A tryptophan on a helix is the landmark of this site on a DUF3828 domain-containing protein from Brevundimonas. Nearby lie a loop with adjacent acidic residues and another containing a proline and a glycine. The binder is a nanobody, numbered sequentially along its chain. All structures and binding changes here are computed, not measured.

Target: MRLVALLTTALVTTGCGPAAINTSGEAASDAGVTEQTTAQTGTQPQARAEVEIETFARELYTQMFEDGLAPLDEANRGLWTPEAWAAIEAAWARDPGAISADPLCFCQDPTGMEAGTITARFTGDDAAEAVVALSPAGEPVQVTLRLKRIDDVWRIEDVLDPDGGSFRQALADGRA

Starting nanobody: EVQLVESGGGLVQAGGSLRLSCVASGIISNLNFMAWYRQPPGNERDWVATIHGDDLKYADSVKGRFTVSRDNAKNTLYLQMNSLEPEDTATYYCWDAYRIIWGQGTLVTVSS

Predicted complex (target, then binder):
């Protein structure tokens, strides 16, 4: 019915929302602790937040490939920023077939596809990118999720194809 | 895992009728945004009809002759084709706009 689970998993931002407090763990890691990590330096808040983004992206693609999450289903509009969703709707209003490939993989058939390495970084206080290696039958390809945090929830603002082409721009150009 | 399978195509004389079915299987939760396309022999795939929520849209060439509908309990999309013309000869494909998947197609041949 809806991917509230992803949105409630996007409540993983809970780790992010309380991360300022949560960095209480090490910054906040729990760890004060018997670090089972060998890290001897103080926690770097950006590194912890990058793990949060990697987790978000991992869970998104797991739901897509294993649970059949359809990122364009209107029940899942909360995955997207309001501006990105508006661009999707505008494209559909011009042409019901305006989107011919799934924007999270730029593919028409995700059968057998997996998400491999995910590398994330902040690009601003409430902005991040996740570079996701996708492994269809063939050479791995990369997509880049551009993410924004809105009300403590990470949402997809744009997706870049392996050549750096923007899904949002493709929607505007009628080429998605 | 997720598949769309069309059926109901065949040979029909001009003026006749056919009903196509598209059965969705696998992890498909609804048929809220679906479409029919067709590919005439040797030509590009053309849009025929869309069902999106309660909104029904048709290509000008089929308005009044074709009707799209769905039965979510059976995970099936239908295309009722009446008053068929030889120009309707094509392989017909169903399309799921949310999942960006095509069926394998069913051939409709309309003889003069």
């Amino acid at each position: 019915m809806r991917l509230v689970a992803l949105l409630t998993t996007a409540l993983v931002t809970t780790g992010c929302g309380p991360a300022a407090i949560n960095t209480s763990g090490e910054a906040a890691s729990d760890a004060g602790v018997t670090e089972q990590t060998t890290a001897q330096t103080g926690t770097q808040p950006q590194a912890r937040a990058e793990v949060e983004i990697e987790t978000f992206a991992r869970e998104l693609y797991t739901q897509m490939f294993e649970d059949g999450l359809a990122p364009l289903d209107e029940a899942n509009r909360g995955l997207w920023t309001p501006e990105a969703w508006a661009a999707i709707e505008a494209a559909w209003a011009r042409d019901p077939g305006a989107i011919s490939a799934d924007p999270l993989c730029f593919c028409q058939d995700p059968t057998g596809m997996e998400a491999g390495t995910i590398t994330a970084r902040f690009t601003g206080d409430d902005a991040a990118e996740a570079v996701v290696a996708l492994s269809p039958a063939g050479e791995p390809v990369q997509v880049t999720l551009r993410l924004k945090r809105i009300d403590d929830v990470w949402r997809i603002e744009d997706v870049l194809d392996p050549d750096g082409g923007s899904f949002r721009q493709a929607l505007a150009d009628g080429r998605a | 895992e997720v598949q769309l399978v069309e059926s109901g195509g065949g040979l029909v004389q001009a003026g006749g009728s056919l009903r196509l079915s598209c059965v969705a299987s696998g992890i498909i939760s609804n048929l809220n945004f679906m479409a029919w396309y067709r590919q005439p022999p040797g030509n590009e795939r053309d849009w025929v009809a869309t069902i999106h929520g309660d909104d029904l849209k048709y290509a000008d060439s089929v308005k009044g002759r074709f009707t799209v509908s769905r039965d979510n309990a059976k995970n099936t999309l239908y295309l009722q084709m009446n008053s068929l013309e030889p120009e309707d000869t094509a392989t017909y494909y169903c399309w799921d706009a949310y999942r960006i998947i095509w069926g394998q197609g069913t051939l409709v041949t309309v003889s003069s």

Each trial is made on the reference, the best design so far, and compared with it.

## Trial 1: position 33

The mutation is phenylalanine 33 to tryptophan, in CDR1, where the original ring rests against the target's Trp92 and Pro96. With tryptophan in place, the binder is predicted to underperform the reference by a wide margin. No reliable pose emerges, perhaps because the double ring is too bulky here.

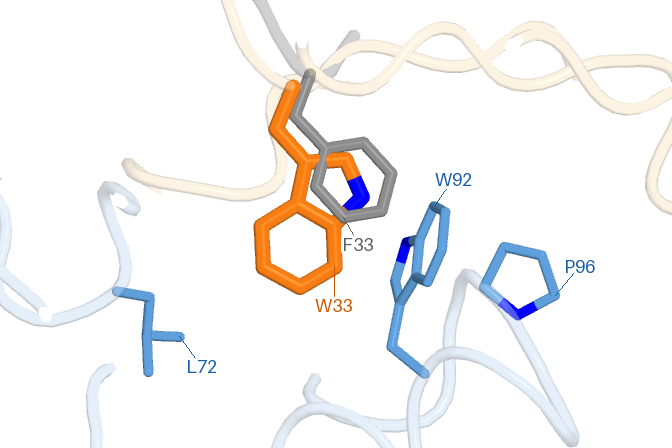
Phenylalanine 33 to tryptophan near Leu72, Trp92 and Pro96, with the old side chain gray, the new one orange and target residues blue. These views use one predicted model apiece and draw its polar contacts as dashes; only those that persist from model to model count as bonds in the text.

## Trial 2: positions 27, 32 and 98

In CDR1, isoleucine 27 goes to glutamate and asparagine 32 to phenylalanine; the originals only graze the target's Asp67 and Glu74, respectively. In CDR3, tyrosine 98 goes to tryptophan, replacing a ring that contacts the target's Leu72, Asp73, Glu74 and Trp92 and hydrogen-bonds to Glu74. Introducing these is expected to lower binding sharply. The placement is uncertain, but added bulk and negative charge beside acidic residues are plausible causes.

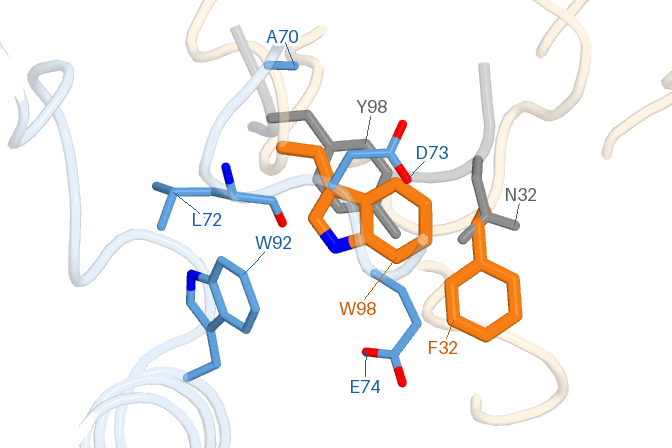
Tyrosine 98 to tryptophan and asparagine 32 to phenylalanine, near target Leu72, Asp73, Glu74 and Trp92.

## Trial 3: position 33

Phenylalanine 33 goes to glycine, removing the ring that meets the target's Trp92 and Pro96. The modelled binder may well bind far less avidly, and it finds no dependable pose. Glycine presumably leaves this nonpolar patch uncovered and makes the backbone more flexible.

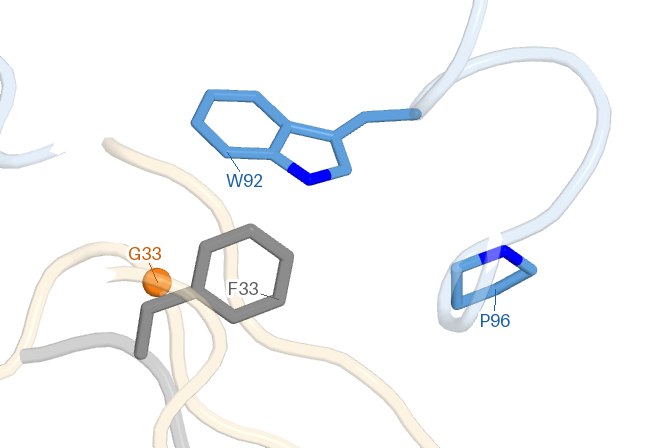
Phenylalanine 33 to glycine, beside target Trp92 and Pro96.

## Trial 4: positions 29, 98 and 99

The mutations are serine 29 to arginine, tyrosine 98 to arginine and arginine 99 to tryptophan. The serine brushes the target's Asp73, the tyrosine spans Leu72 to Glu74 plus Trp92, and the arginine lies against Ala70. The predicted outcome is a loss of binding. Arginines might seem suited to an acidic loop, but with the pose unresolved, no contacts explain the result.

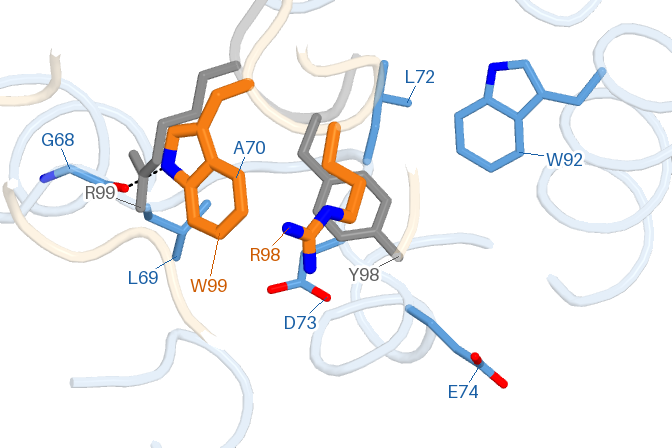
Tyrosine 98 to arginine and arginine 99 to tryptophan, near target Ala70, Leu72, Asp73, Glu74 and Trp92.

## Trial 5: position 53

The change is glycine 53 to lysine, at a CDR2 position with no consistent target contact. The predicted hold on the target is tighter. Lys53 lies along the target's Glu74 and forms a salt bridge with it, probably adding a favorable charge pair without sacrificing a contacting side chain. This variant becomes the reference, and Lys53 is carried forward.

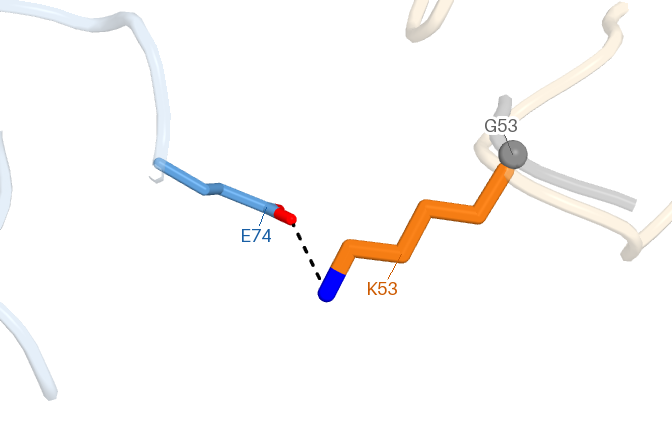
Glycine 53 to lysine, beside target Glu74.

## Trial 6: positions 33, 98 and 100

Phenylalanine 33 goes to leucine, tyrosine 98 to aspartate and isoleucine 100 to leucine. The two rings share the target's Trp92, while the CDR3 isoleucine touches its Ile99, Ser100 and Ala101. This variant is one to drop, with much weaker predicted binding.

Leu33 keeps Trp92 but loses Pro96, and Leu100 shifts to reach Leu72 and Asp102. Asp98 retains only the target's Asp73, putting like charges together, and the binder's His52 loses its hydrogen bond to Glu74. Repulsion and reduced packing probably both contribute.

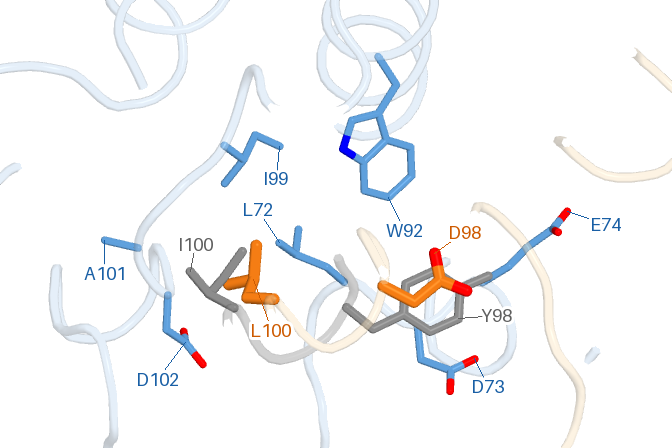
Isoleucine 100 to leucine and tyrosine 98 to aspartate, near target Leu72, Asp73, Trp92, Ile99 and Ala101.

## Trial 7: positions 30, 99 and 100

The mutations are asparagine 30 to tyrosine, arginine 99 to asparagine and isoleucine 100 to histidine. In the reference, Asn30 hydrogen-bonds to the target's Asp73, Arg99 meets Ala70 and bonds to the Gly68 backbone, and Ile100 covers Ile99 to Ala101. With these in place, the binder appears in the prediction to fall far short of the reference. No convincing pose results; disturbing both polar anchors and nonpolar packing may be too much.

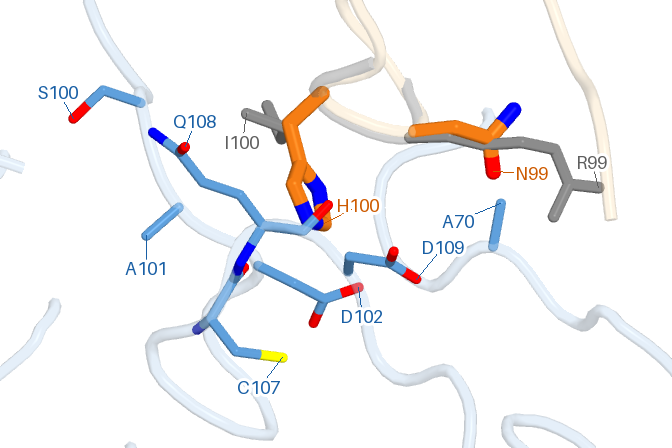
Isoleucine 100 to histidine and arginine 99 to asparagine, overlaid on the reference pose near target Ala70, Ser100, Ala101 and Asp102.

## Trial 8: positions 30, 33 and 100

Asparagine 30 goes to aspartate, phenylalanine 33 to tyrosine and isoleucine 100 to phenylalanine. The originals contact the target's Asp73, its Trp92 and Pro96, and its Ile99 to Ala101, respectively. Introducing the three is predicted to lower binding.

Tyr33 hydrogen-bonds to Trp92 and the backbones of Pro96 and Ile99, Phe100 reaches Leu72 and Ala101 to Pro103, and the binder's Lys57 and Trp95 gain contacts. However, Asp30 brings negative charge up to Asp73, and both His52 and Tyr98 lose contacts with Glu74. The losses at the acidic loop seem to outweigh the gains.

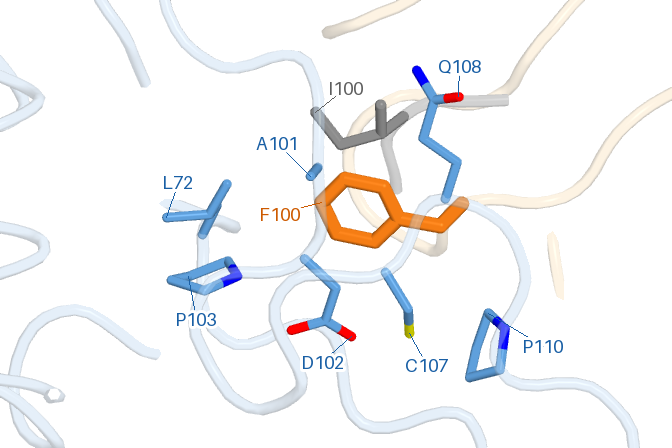
Isoleucine 100 to phenylalanine, near target Leu72, Ala101, Asp102 and Pro103.

## Trial 9: position 52

Histidine 52 goes to asparagine in CDR2, replacing a ring that touches and hydrogen-bonds to the target's Glu74. The modelled binder may well bind much less avidly. Asn52 finds no lasting partner, and the binder's Tyr98 also slips off Glu74. With these neighbors, the shorter amide apparently cannot take over the histidine's role.

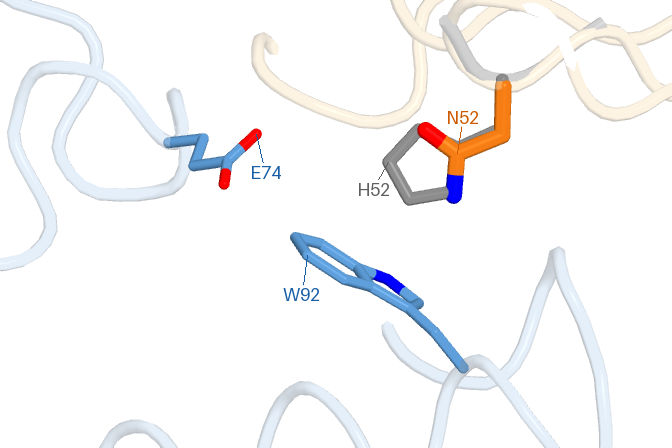
Histidine 52 to asparagine, near target Glu74 and Trp92.

## Trial 10: positions 33, 50 and 95

The mutations are phenylalanine 33 to tyrosine, threonine 50 to phenylalanine and tryptophan 95 to histidine. Phe33 meets the target's Trp92 and Pro96, Thr50 in CDR2 also meets Pro96, and Trp95 in CDR3 lies against Gly97. The computed outcome is a large loss of binding. The pose is unresolved, though crowding at the proline and reduced cover of the glycine are possible reasons.

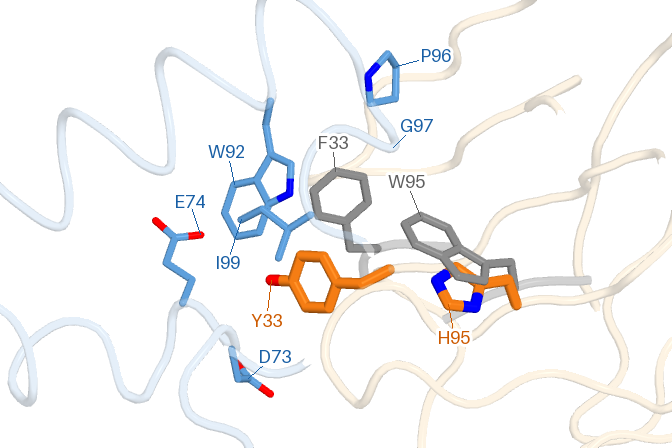
Phenylalanine 33 to tyrosine and tryptophan 95 to histidine, near target Trp92, Pro96 and Gly97.

## Trial 11: positions 30, 53 and 99

The changes are asparagine 30 to arginine, lysine 53 to tyrosine and arginine 99 to valine. The originals bond to the target's Asp73, Glu74 and Gly68 backbone, respectively. The predicted hold is far looser, with no trustworthy placement. Removing the Lys53 salt bridge likely contributes, but its share cannot be separated from the others.

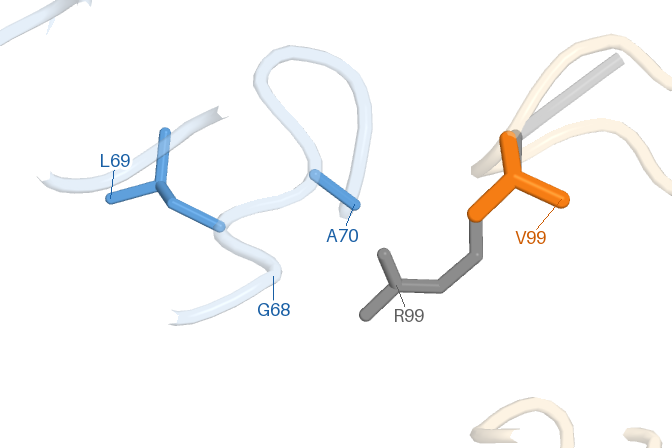
Arginine 99 to valine, beside target Gly68, Leu69 and Ala70.

## Trial 12: positions 30, 33 and 98

Asparagine 30 goes to aspartate, phenylalanine 33 to tyrosine and tyrosine 98 to arginine. The asparagine bonds to the target's Asp73, and the rings together cover Leu72 to Glu74, Trp92 and Pro96. This variant is dropped, as it is expected to bind far worse. No clear pose forms; Asp30 may repel Asp73, and Arg98 may fit poorly against Leu72 and Trp92.

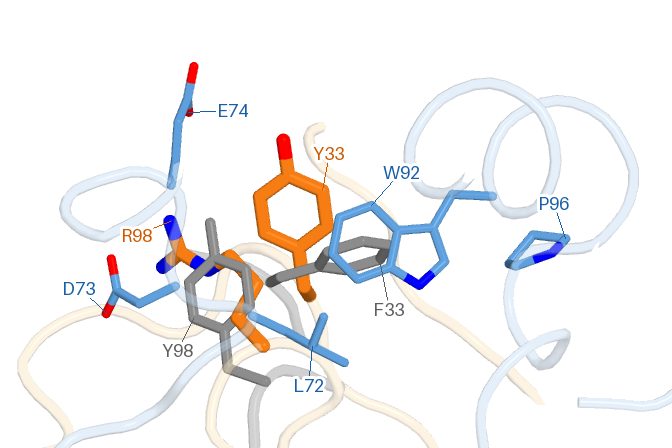
Tyrosine 98 to arginine and phenylalanine 33 to tyrosine, near target Leu72, Asp73, Glu74, Trp92 and Pro96.

## Trial 13: position 33

Phenylalanine 33 goes to tyrosine alone, adding a hydroxyl to the ring against the target's Trp92 and Pro96. With it in place, the binder is predicted to trail the reference by a long way. Tyr33 keeps both contacts, so they do not explain the loss. Its hydroxyl may pay a cost for finding no partner in this setting.

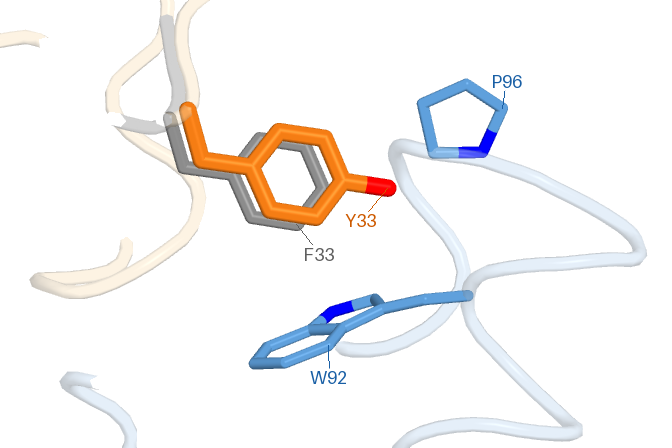
Phenylalanine 33 to tyrosine, beside target Trp92 and Pro96.

## Trial 14: position 97

Alanine 97 goes to glutamate, at a CDR3 position that just skims the target's Leu72. Introducing it is expected to lower binding greatly. No credible pose remains, plausibly because a long, charged side chain suits this nonpolar spot poorly.

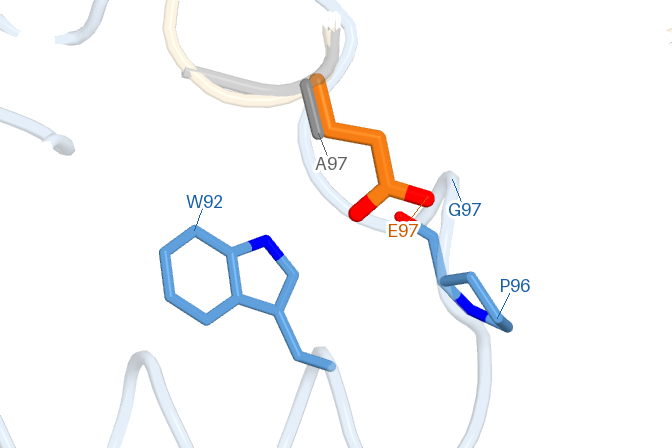
Alanine 97 to glutamate, overlaid on the reference pose near target Trp92, Pro96 and Gly97.

## Trial 15: positions 33, 52 and 98

The mutations are phenylalanine 33 to tyrosine, histidine 52 to asparagine and tyrosine 98 to glutamine. Phe33 touches the target's Trp92 and Pro96, His52 bonds to Glu74, and Tyr98 spans Leu72 to Glu74 plus Trp92. With all three, the modelled binder may well bind far more avidly, and it becomes the reference.

Tyr33 now lies against Glu74 and Trp92 and hydrogen-bonds to Glu89. Asn52 bonds to the Trp92 backbone, while Gln98 keeps Leu72, Asp73 and Trp92 and bonds to the Glu74 backbone. The binder's Ser29 and Asn32 gain hydrogen bonds to Asp73 and Glu74, and Ala35 reaches Pro96, although Ile100 loses Ile99.

Tyr33 and Asn52 each weaken predicted binding alone, so their value depends on context. The smaller Gln98 may let the interface resettle, but it is never tested alone and the credit belongs to the set.

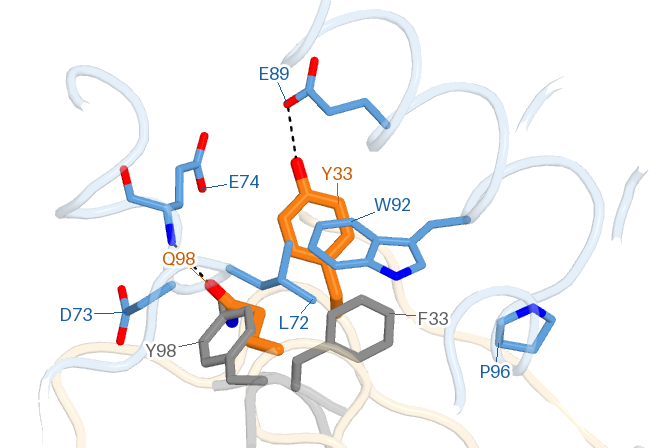
Tyrosine 98 to glutamine and phenylalanine 33 to tyrosine, near target Leu72, Asp73, Glu74, Glu89, Trp92 and Pro96.

## The final design

The best design carries Tyr33, Asn52, Lys53 and Gln98. It is predicted to bind far better than the start, with a confidently modelled interface.

Final nanobody: EVQLVESGGGLVQAGGSLRLSCVASGIISNLNYMAWYRQPPGNERDWVATINKDDLKYADSVKGRFTVSRDNAKNTLYLQMNSLEPEDTATYYCWDAQRIIWGQGTLVTVSS

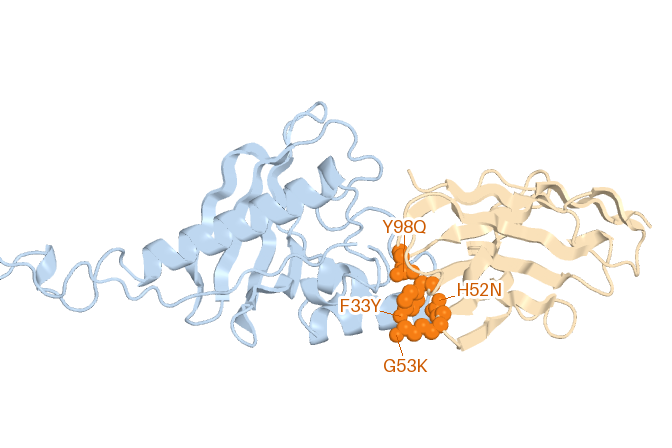
The final complex, with the target pale blue, the binder pale orange and side chains that differ from the start as orange spheres.

## What the target wants

At the target's Asp73, Glu74 and Glu89, the predictions favor hydrogen-bond donors and well-placed positive charges. The binder's Ser29, Asn30, Asn32 and Tyr33 supply the hydrogen bonds. Lys53 forms salt bridges with both glutamates, and Arg99 with Asp73.

The target's Trp92 and Pro96 favor close nonpolar cover. Tyr33, Ala97 and Gln98 meet the tryptophan, while Ala35, Trp95 and the framework's Tyr37 and Trp47 surround the proline. The binder's Ile100 adds packing against Leu72, Ser100 and Ala101.

The predictions disfavor glutamate at binder position 97, glycine or tryptophan at 33, and combinations that put aspartate at 30 or 98 or arginine at 98. They favor Tyr33, Asn52 and Gln98 as a set, and caution against introducing either of the first two alone.